Engineer: This site on RimP, a ribosome maturation factor from Halobacteriovorax, sets an exposed strand edge beside a helix bearing both greasy and charged side chains. How does a minibinder satisfy both?

The target is: MVLKAESTGVEKKFYELCSRLCEELGLEIYDLDYLKGSHTLRVFIMNPETKTAVLEECSKLDRALTPYIEEEEWMPSELTLEVSSPGMFRHLSKIEHFEMSLEEDIQFTIRARLTQDLFPGIPKSLQGERKILGKLLKVTEETITVLSHDYELTLKYEDIKKANLEPELNLE

The starting binder is: QDEFLASRGDTVDYEDVEPFLDDLPPNATIVLRRRRSKDGRDHIIAVRINPNGDDSDPLYFVVRDDDAAQ

Predicted structure:
């Protein structure tokens, strides 16, 4: 399922803490994962004006966490902290990620191949495909609509396995 | 020259990392990695650059923790 489940336990506590600190620093959380097996907290952040993050911005969150790592009772005794930019090809796993990607090209993998039965009039170029590239036109609480090969494809989030931003590259 | 030599674990200042950041591939990510402990003693800072946007071929810089005082 493309949409990430709500965080629980220690991961939820990290999310709440990092979200508050990012807000104070003028940053946003893009995504957060706590990997219990390796005691690793992985936080993806971005500057809302640039939609990415530079090293100094990652450093700001890292430094802001210091007193909480030392003092909070729920904090793991050891922690590998990774503060990361989201990347140009960032994963889309929340409705908010799709909303900020309106009018951008996205790539997504669907659970079942596209067929004429499910999508009447679908172009041959899309028939049988599971990996789709298209321009994101609409986002709702239940669906996205993507323009691919001149066909408007509307899919429920439950039918999408994974998605990422696919910006057009003009670099040589 | 200095970019290549610093890429595999050399200890550098933050200022020395920034030139490596100017020419990253478009799908690269920048990851600041630090091991933290409650007693504040076990600080290691590394900057990991993932040129492919994942962990498949990372470059590392070990950065001196001059900022650990605060």
């Amino acid at each position: 399922m493309v949409l990430k489940a709500e965080s629980t336990g220690v991961e939820k506590k990290f999310y709440e803490l990092c979200s508050r600190l990012c807000e104070e620093l003028g940053l946003e959380i893009y995504d957060l994962d706590y990997l219990k097996g390796s005691h690793t907290l992985r936080v993806f952040i971005m500057n809302p004006e640039t939609k990415t993050a530079v090293l100094e911005e990652c450093s700001k969150l890292d430094r802001a966490l210091t007193p909480y790592i030392e003092e909070e009772e729920w904090m793991p005794s050891e922690l590998t902290l990774e503060v990361s930019s989201p990347g140009m090809f960032r994963h889309l796993s929340k409705i908010e990620h799709f909303e900020m990607s309106l009018e951008e090209d996205i790539q997504f993998t669907i659970r079942a191949r596209l067929t004429q039965d499910l999508f009447p009039g679908i172009p041959k170029s899309l028939q049988g495909e599971r990996k789709i590239l298209g321009k994101l036109l609409k986002v709702t609480e239940e669906t996205i609509t993507v323009l691919s090969h001149d066909y408007e494809l509307t899919l429920k989030y439950e039918d999408i396995k994974k998605a990422n931003l696919e910006p057009e590259l003009n670099l040589e | 020259q200095d970019e290549f030599l610093a890429s595999r674990g050399d200890t550098v200042d933050y200022e020395d990392v920034e030139p490596f950041l100017d020419d990253l591939p478009p799908n690269a990510t920048i990851v600041l990695r630090r091991r933290r402990s409650k007693d504040g003693r076990d600080h290691i800072i590394a900057v990991r650059i993932n040129p492919n946007g994942d962990d498949s071929d990372p470059l590392y810089f070990v950065v001196r923790d001059d900022d650990a005082a605060q």

Analyst: Its first strand pairs with the target's edge, while its helix leans against target L55. The structures and outcomes here are all computed; none of these binders has been made or assayed. Each candidate is built on and compared with the reference, the best design so far.

Engineer: What does I30T+R36W+D55F do?

Analyst: Strand residue I30 touches target L55, R36 bonds with target D62 and T66, and loop residue D55 pairs with target R42. Predicted binding is reduced, and no reliable pose emerges. Trading salt bridges for aromatic bulk may contribute.

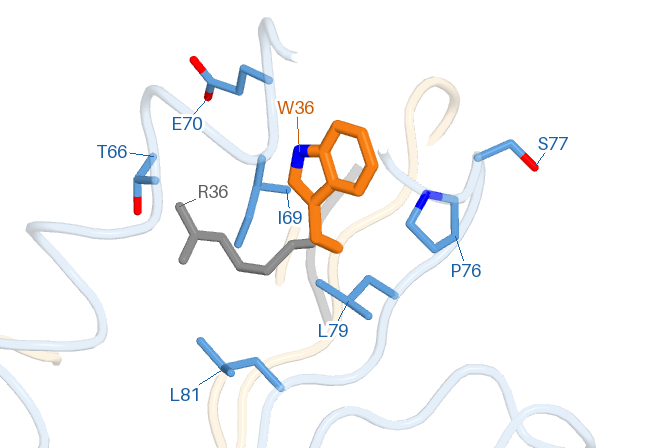
R36W near target T66, I69 and L79, with the old side chain gray, the new orange and target residues blue. Throughout, dashed lines are the polar contacts of just the one model drawn; only those that persist from model to model count as bonds in the text.

Engineer: And N27F+T29P+R48N?

Analyst: Loop residue N27 meets target F89, T29 grazes target S84 through G87, and R48 pairs with target E82. The set is predicted to weaken binding. Its placement is uncertain, though proline could distort the start of the pairing strand.

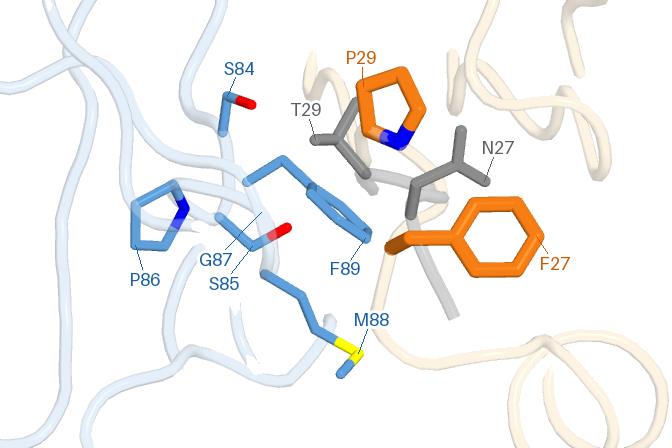
N27F+T29P laid onto the earlier pose, near target S85, M88 and F89.

Engineer: How about Y14W+N27D?

Analyst: Helix residue Y14 rests on target L55, and N27 on target F89. Predicted binding is essentially unchanged, so the reference stays. W14 keeps the same partner, D27 moves to target M88, and R48 loses its salt bridge, perhaps an even trade.

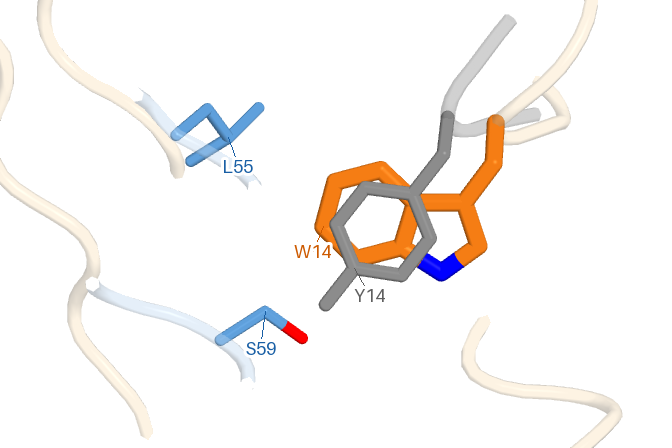
Y14W beside target L55 and S59.

Engineer: What about Y14W+R41P?

Analyst: Y14 again starts on target L55, while loop residue R41 has no lasting contact. Predicted binding is improved, making this the reference. W14 stays on target L55, and P41 brushes target T66 and E70. Proline may steady the loop, but its effect is not isolated.

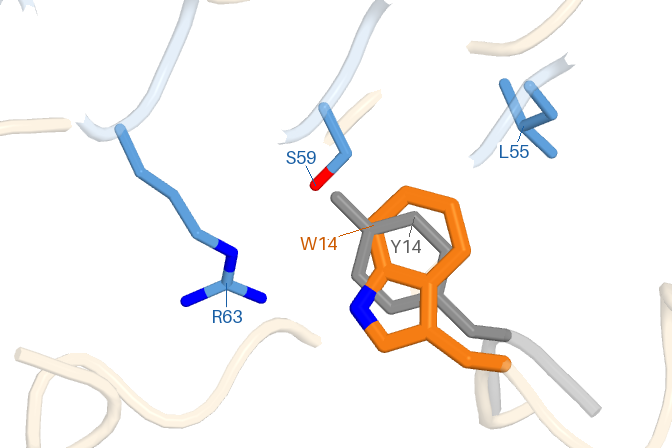
Y14W with target L55, S59 and R63.

Engineer: How does N27D+L32E+R35M fare?

Analyst: N27 now touches target M88. On the strand, L32 nestles among target L55, C58, S59 and D62, and R35 skims target L79 and T80. This candidate is predicted to destabilize the complex severely. No dependable pose results, plausibly because a carboxylate replaces a sheltered leucine beside an acid.

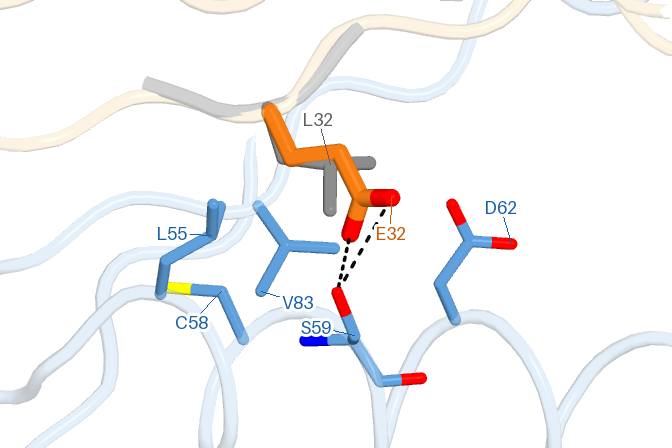
L32E among target L55, C58, S59 and D62.

Engineer: And W14Y+K38T?

Analyst: W14 covers target L55, while loop residue K38 touches target E70 and bonds to the backbone of target E72. Predicted binding is greatly reduced, with the pose unresolved. Tyrosine is tolerated in the starting design, so suspicion falls on threonine's short reach.

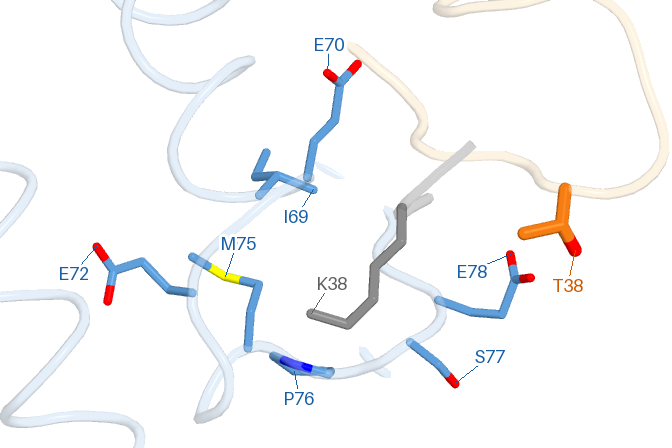
K38T laid onto the earlier pose, near target E70, E72 and S77.

Engineer: What follows from V17L+R36L?

Analyst: Helix residue V17 only grazes target L55. R36 bonds with target D62 and T66 and lies against target I69 and L81. The pair is expected to enhance affinity and is carried forward. L17 remains a light contact, L36 fits against target I69, L79 and L81, and K38 regains backbone pairing with target S77. Nonpolar packing may offset the lost salt bridge.

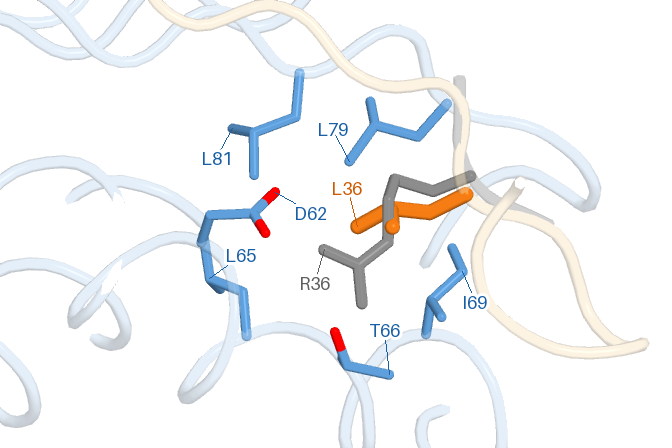
R36L among target D62, I69, L79 and L81.

Engineer: What about V31I+S37G?

Analyst: Both lie on the pairing strand, V31 against target S84 and S37 loosely near target S77 and E78. The result is computed to be strongly unfavorable. I31 adds contact with target E82, but the binder shifts and I30 loses its bond to target S84. Added bulk or glycine's flexibility could be responsible.

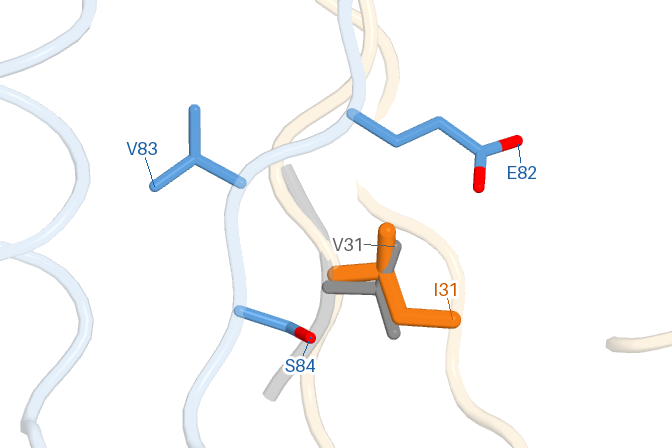
V31I beside target E82, V83 and S84.

Engineer: And L36Q+N52P?

Analyst: L36 sits against target I69, L79 and L81, and loop residue N52 brushes target M88. This is predicted to weaken binding sharply. In a shifted pose, P52 meets target F89 and N164, Q36 scarcely reaches target L79, and K38 loses hydrogen bonds. The proline may pull the binder out of position.

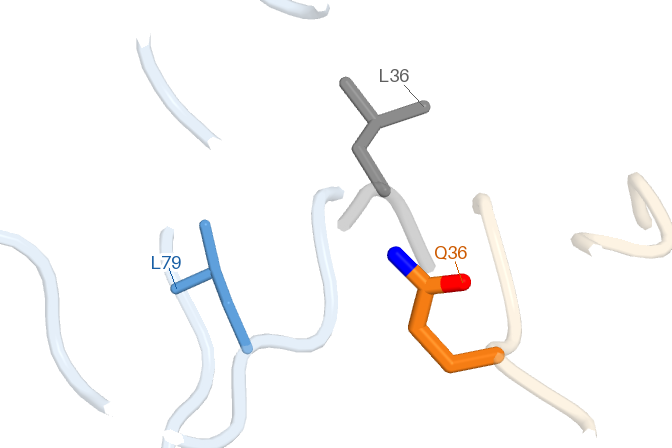
L36Q near target L79, with the old binder laid onto the new pose.

Engineer: How about N27D+A28P+L36Q?

Analyst: N27 touches target M88, its loop neighbor A28 grazes target S85, and L36 holds the same nonpolar patch. The combination is predicted to stabilize the complex and becomes the reference. D27 hydrogen-bonds to target T52, Q36 to target D62 and T66, and G53 to the backbone of target M88. P28 may preshape the loop. Glutamine's value at 36 seems to depend on the accompanying replacements.

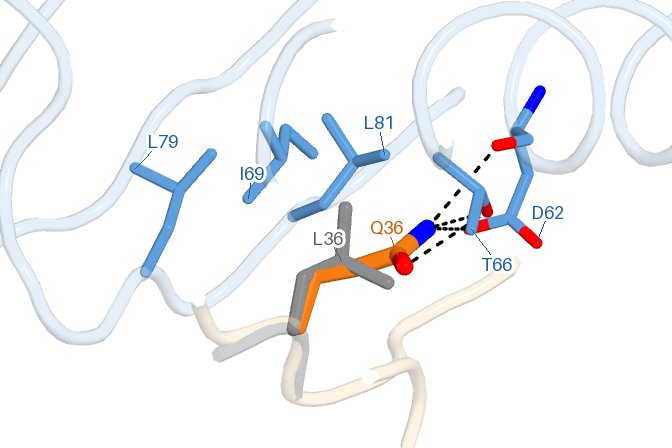
L36Q with target D62, T66 and I69.

Engineer: What does R34L+D65P do?

Analyst: Strand residue R34 forms a salt bridge with target D62, while loop residue D65 has no steady partner. Predicted binding falls steeply, and no trustworthy pose remains. Losing the charge pair is a likely cause, although proline might also disturb the fold.

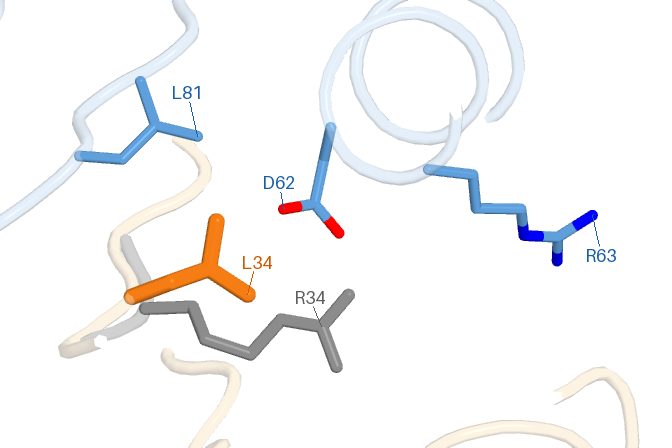
R34L near target D62, R63 and L81.

Engineer: And T29S+I30Q?

Analyst: T29 lightly touches the target around S85. I30 lies against target V54 and L55, its backbone bonding to target S84 and S85. These replacements are expected to reduce affinity greatly. The pose is uncertain, but glutamine probably suits that greasy surface poorly.

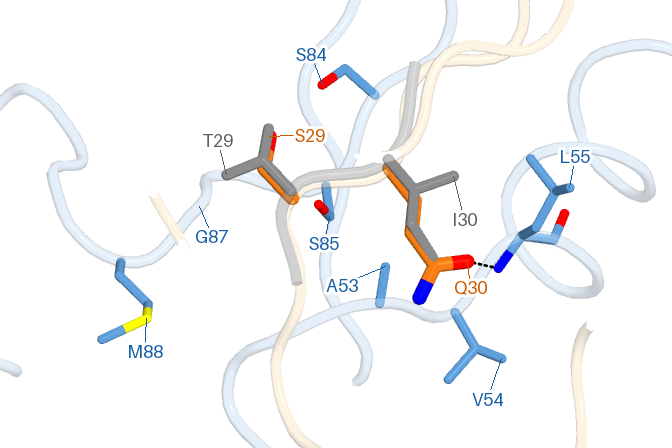
T29S+I30Q near target V54, L55, S84 and S85.

Engineer: What about R34L+D54W?

Analyst: R34 pairs with target D62, and loop residue D54 rests on target F89. This is computed to be highly unfavorable, without a reliable placement. Two large losses sharing R34L suggest the arginine matters, though neither isolates it.

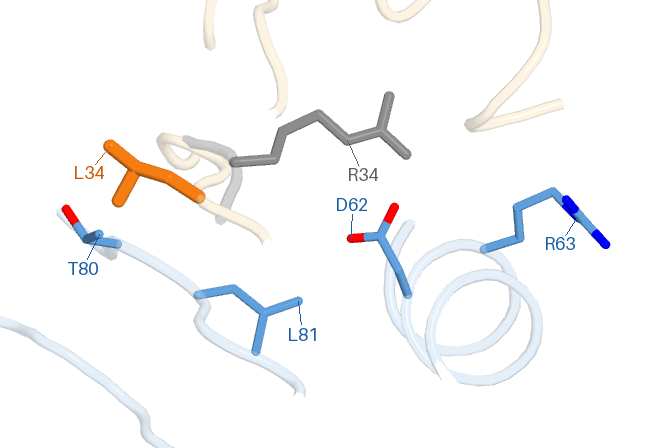
R34L beside target D62, R63, T80 and L81.

Engineer: How does D2G+L32R fare?

Analyst: D2, near the binder's terminus, makes no lasting contact, whereas L32 fills the space by target L55 and C58. Predicted binding is much reduced, and no clear pose emerges. Candidates with either charge at 32 fare badly, suggesting a need for hydrocarbon there.

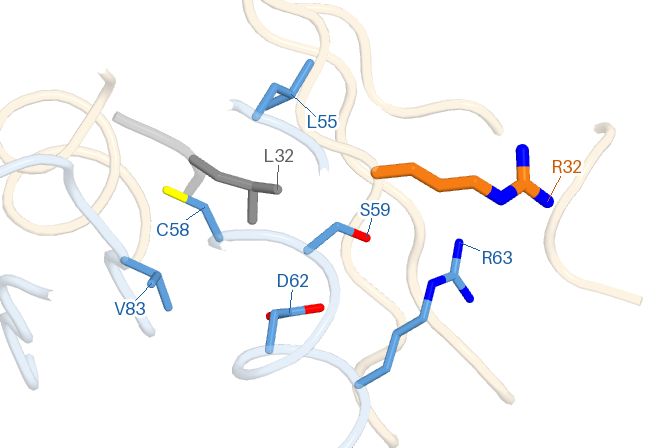
L32R laid onto the earlier pose, among target L55, C58, S59 and D62.

Engineer: And R35H+Q36I+S37L?

Analyst: R35 now pairs with target E78, which S37 also touches, and Q36 bonds to target D62 and T66. The set is predicted to weaken binding. H35 hydrogen-bonds to target E78 and T80, I36 meets target I69 and L81, and L37 stays on target E78. Lost polar interactions may matter, as may L32 slipping off target L55, since leucine shows that 36 can be nonpolar.

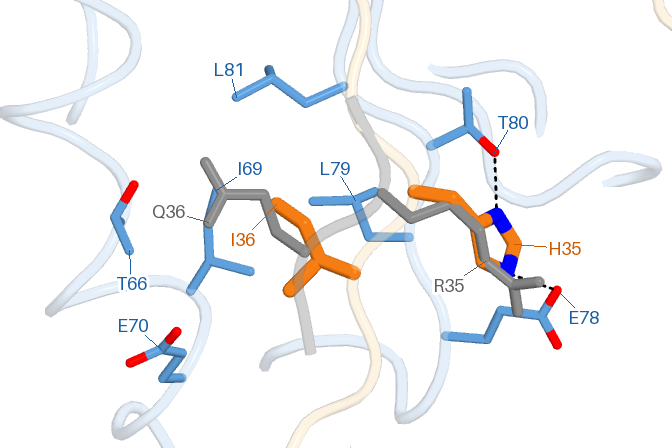
R35H+Q36I near target T66, I69, E78 and T80.

Engineer: What follows from V31A+L32A+R33M?

Analyst: V31 touches target E82 and S84, L32 sits against the target helix, and R33 forms a salt bridge with target E82. A large destabilization of the complex is predicted. A31 keeps its partners, but A32 retains only backbone pairing, and M33 touches target E82 without a charge to offer. A cavity and a lost salt bridge could both contribute.

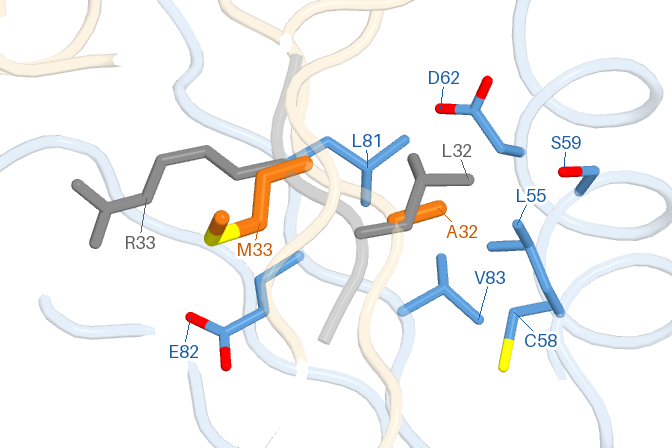
L32A+R33M with target L55, C58, D62 and E82.

Engineer: How about V31R+G53F?

Analyst: V31 lies over target E82 and S84, and loop residue G53 bonds to the backbone of target M88. The pair is expected to reduce affinity. R31 pairs with target E82 but approaches the positive target R42. F53 trades the backbone bond for packing on target M88, F89 and L169, and Q36 loses a bond to target D62. Repulsion or loop strain may outweigh the gains.

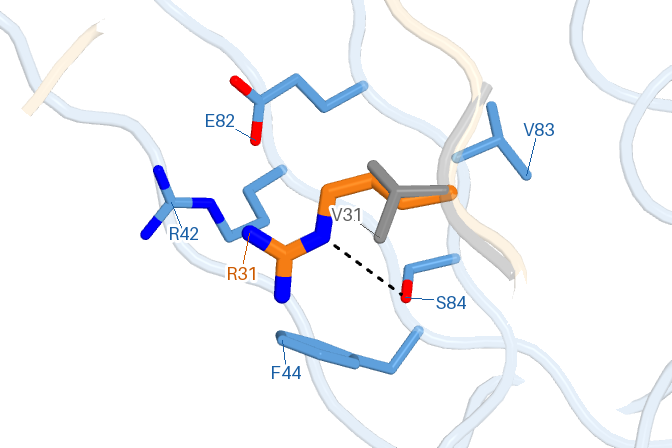
V31R near target R42, E82 and S84.

Engineer: And W14L+L17I?

Analyst: Both helix residues touch target L55, and W14 also reaches target S59. Predicted binding is reduced. L14 and I17 still meet target L55, but the reach to target S59 is gone, as is the backbone bond of G53. The reshaped helix face may seat less well.

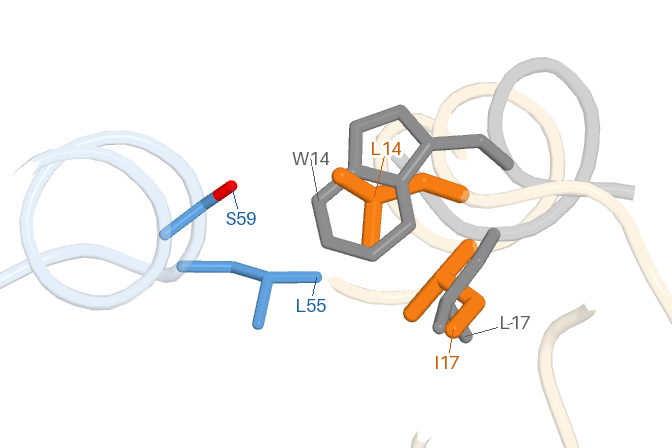
W14L+L17I beside target L55 and S59.

Engineer: Which design is best overall?

Analyst: The one carrying Y14W+V17L+N27D+A28P+R36Q+R41P. Its predicted binding is greatly improved over the start, and its interface is modelled with confidence.

Its sequence is: QDEFLASRGDTVDWEDLEPFLDDLPPDPTIVLRRRQSKDGPDHIIAVRINPNGDDSDPLYFVVRDDDAAQ

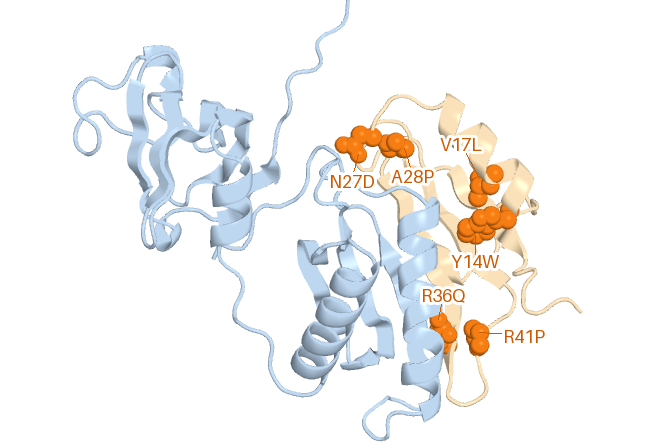
The final complex, with the target pale blue, the binder pale orange and side chains that differ from the start as orange spheres.

Engineer: So what does this target want from a binder?

Analyst: The predictions favor a strand, binder positions 30 to 36, paired along target L79 to S85. They favor substantial nonpolar side chains at 30 and 32, joined around target L55 by binder W14, L17, L21 and V47. Arginines at 33, 34 and 35 complement target E82, D62 and E78. Position 36 can use leucine's packing or, in the right setting, glutamine's hydrogen bonds, while lysine at 38 reaches the target backbone.

Because the replacements come in groups, individual preferences remain inferences. Still, the predictions argue against polarity at 30, charge or a tiny side chain at 32, and shortening R34 or K38. Proline is accommodated at loop positions 28 and 41, but candidates carrying it at 29, 52 or 65 are all predicted to bind more weakly.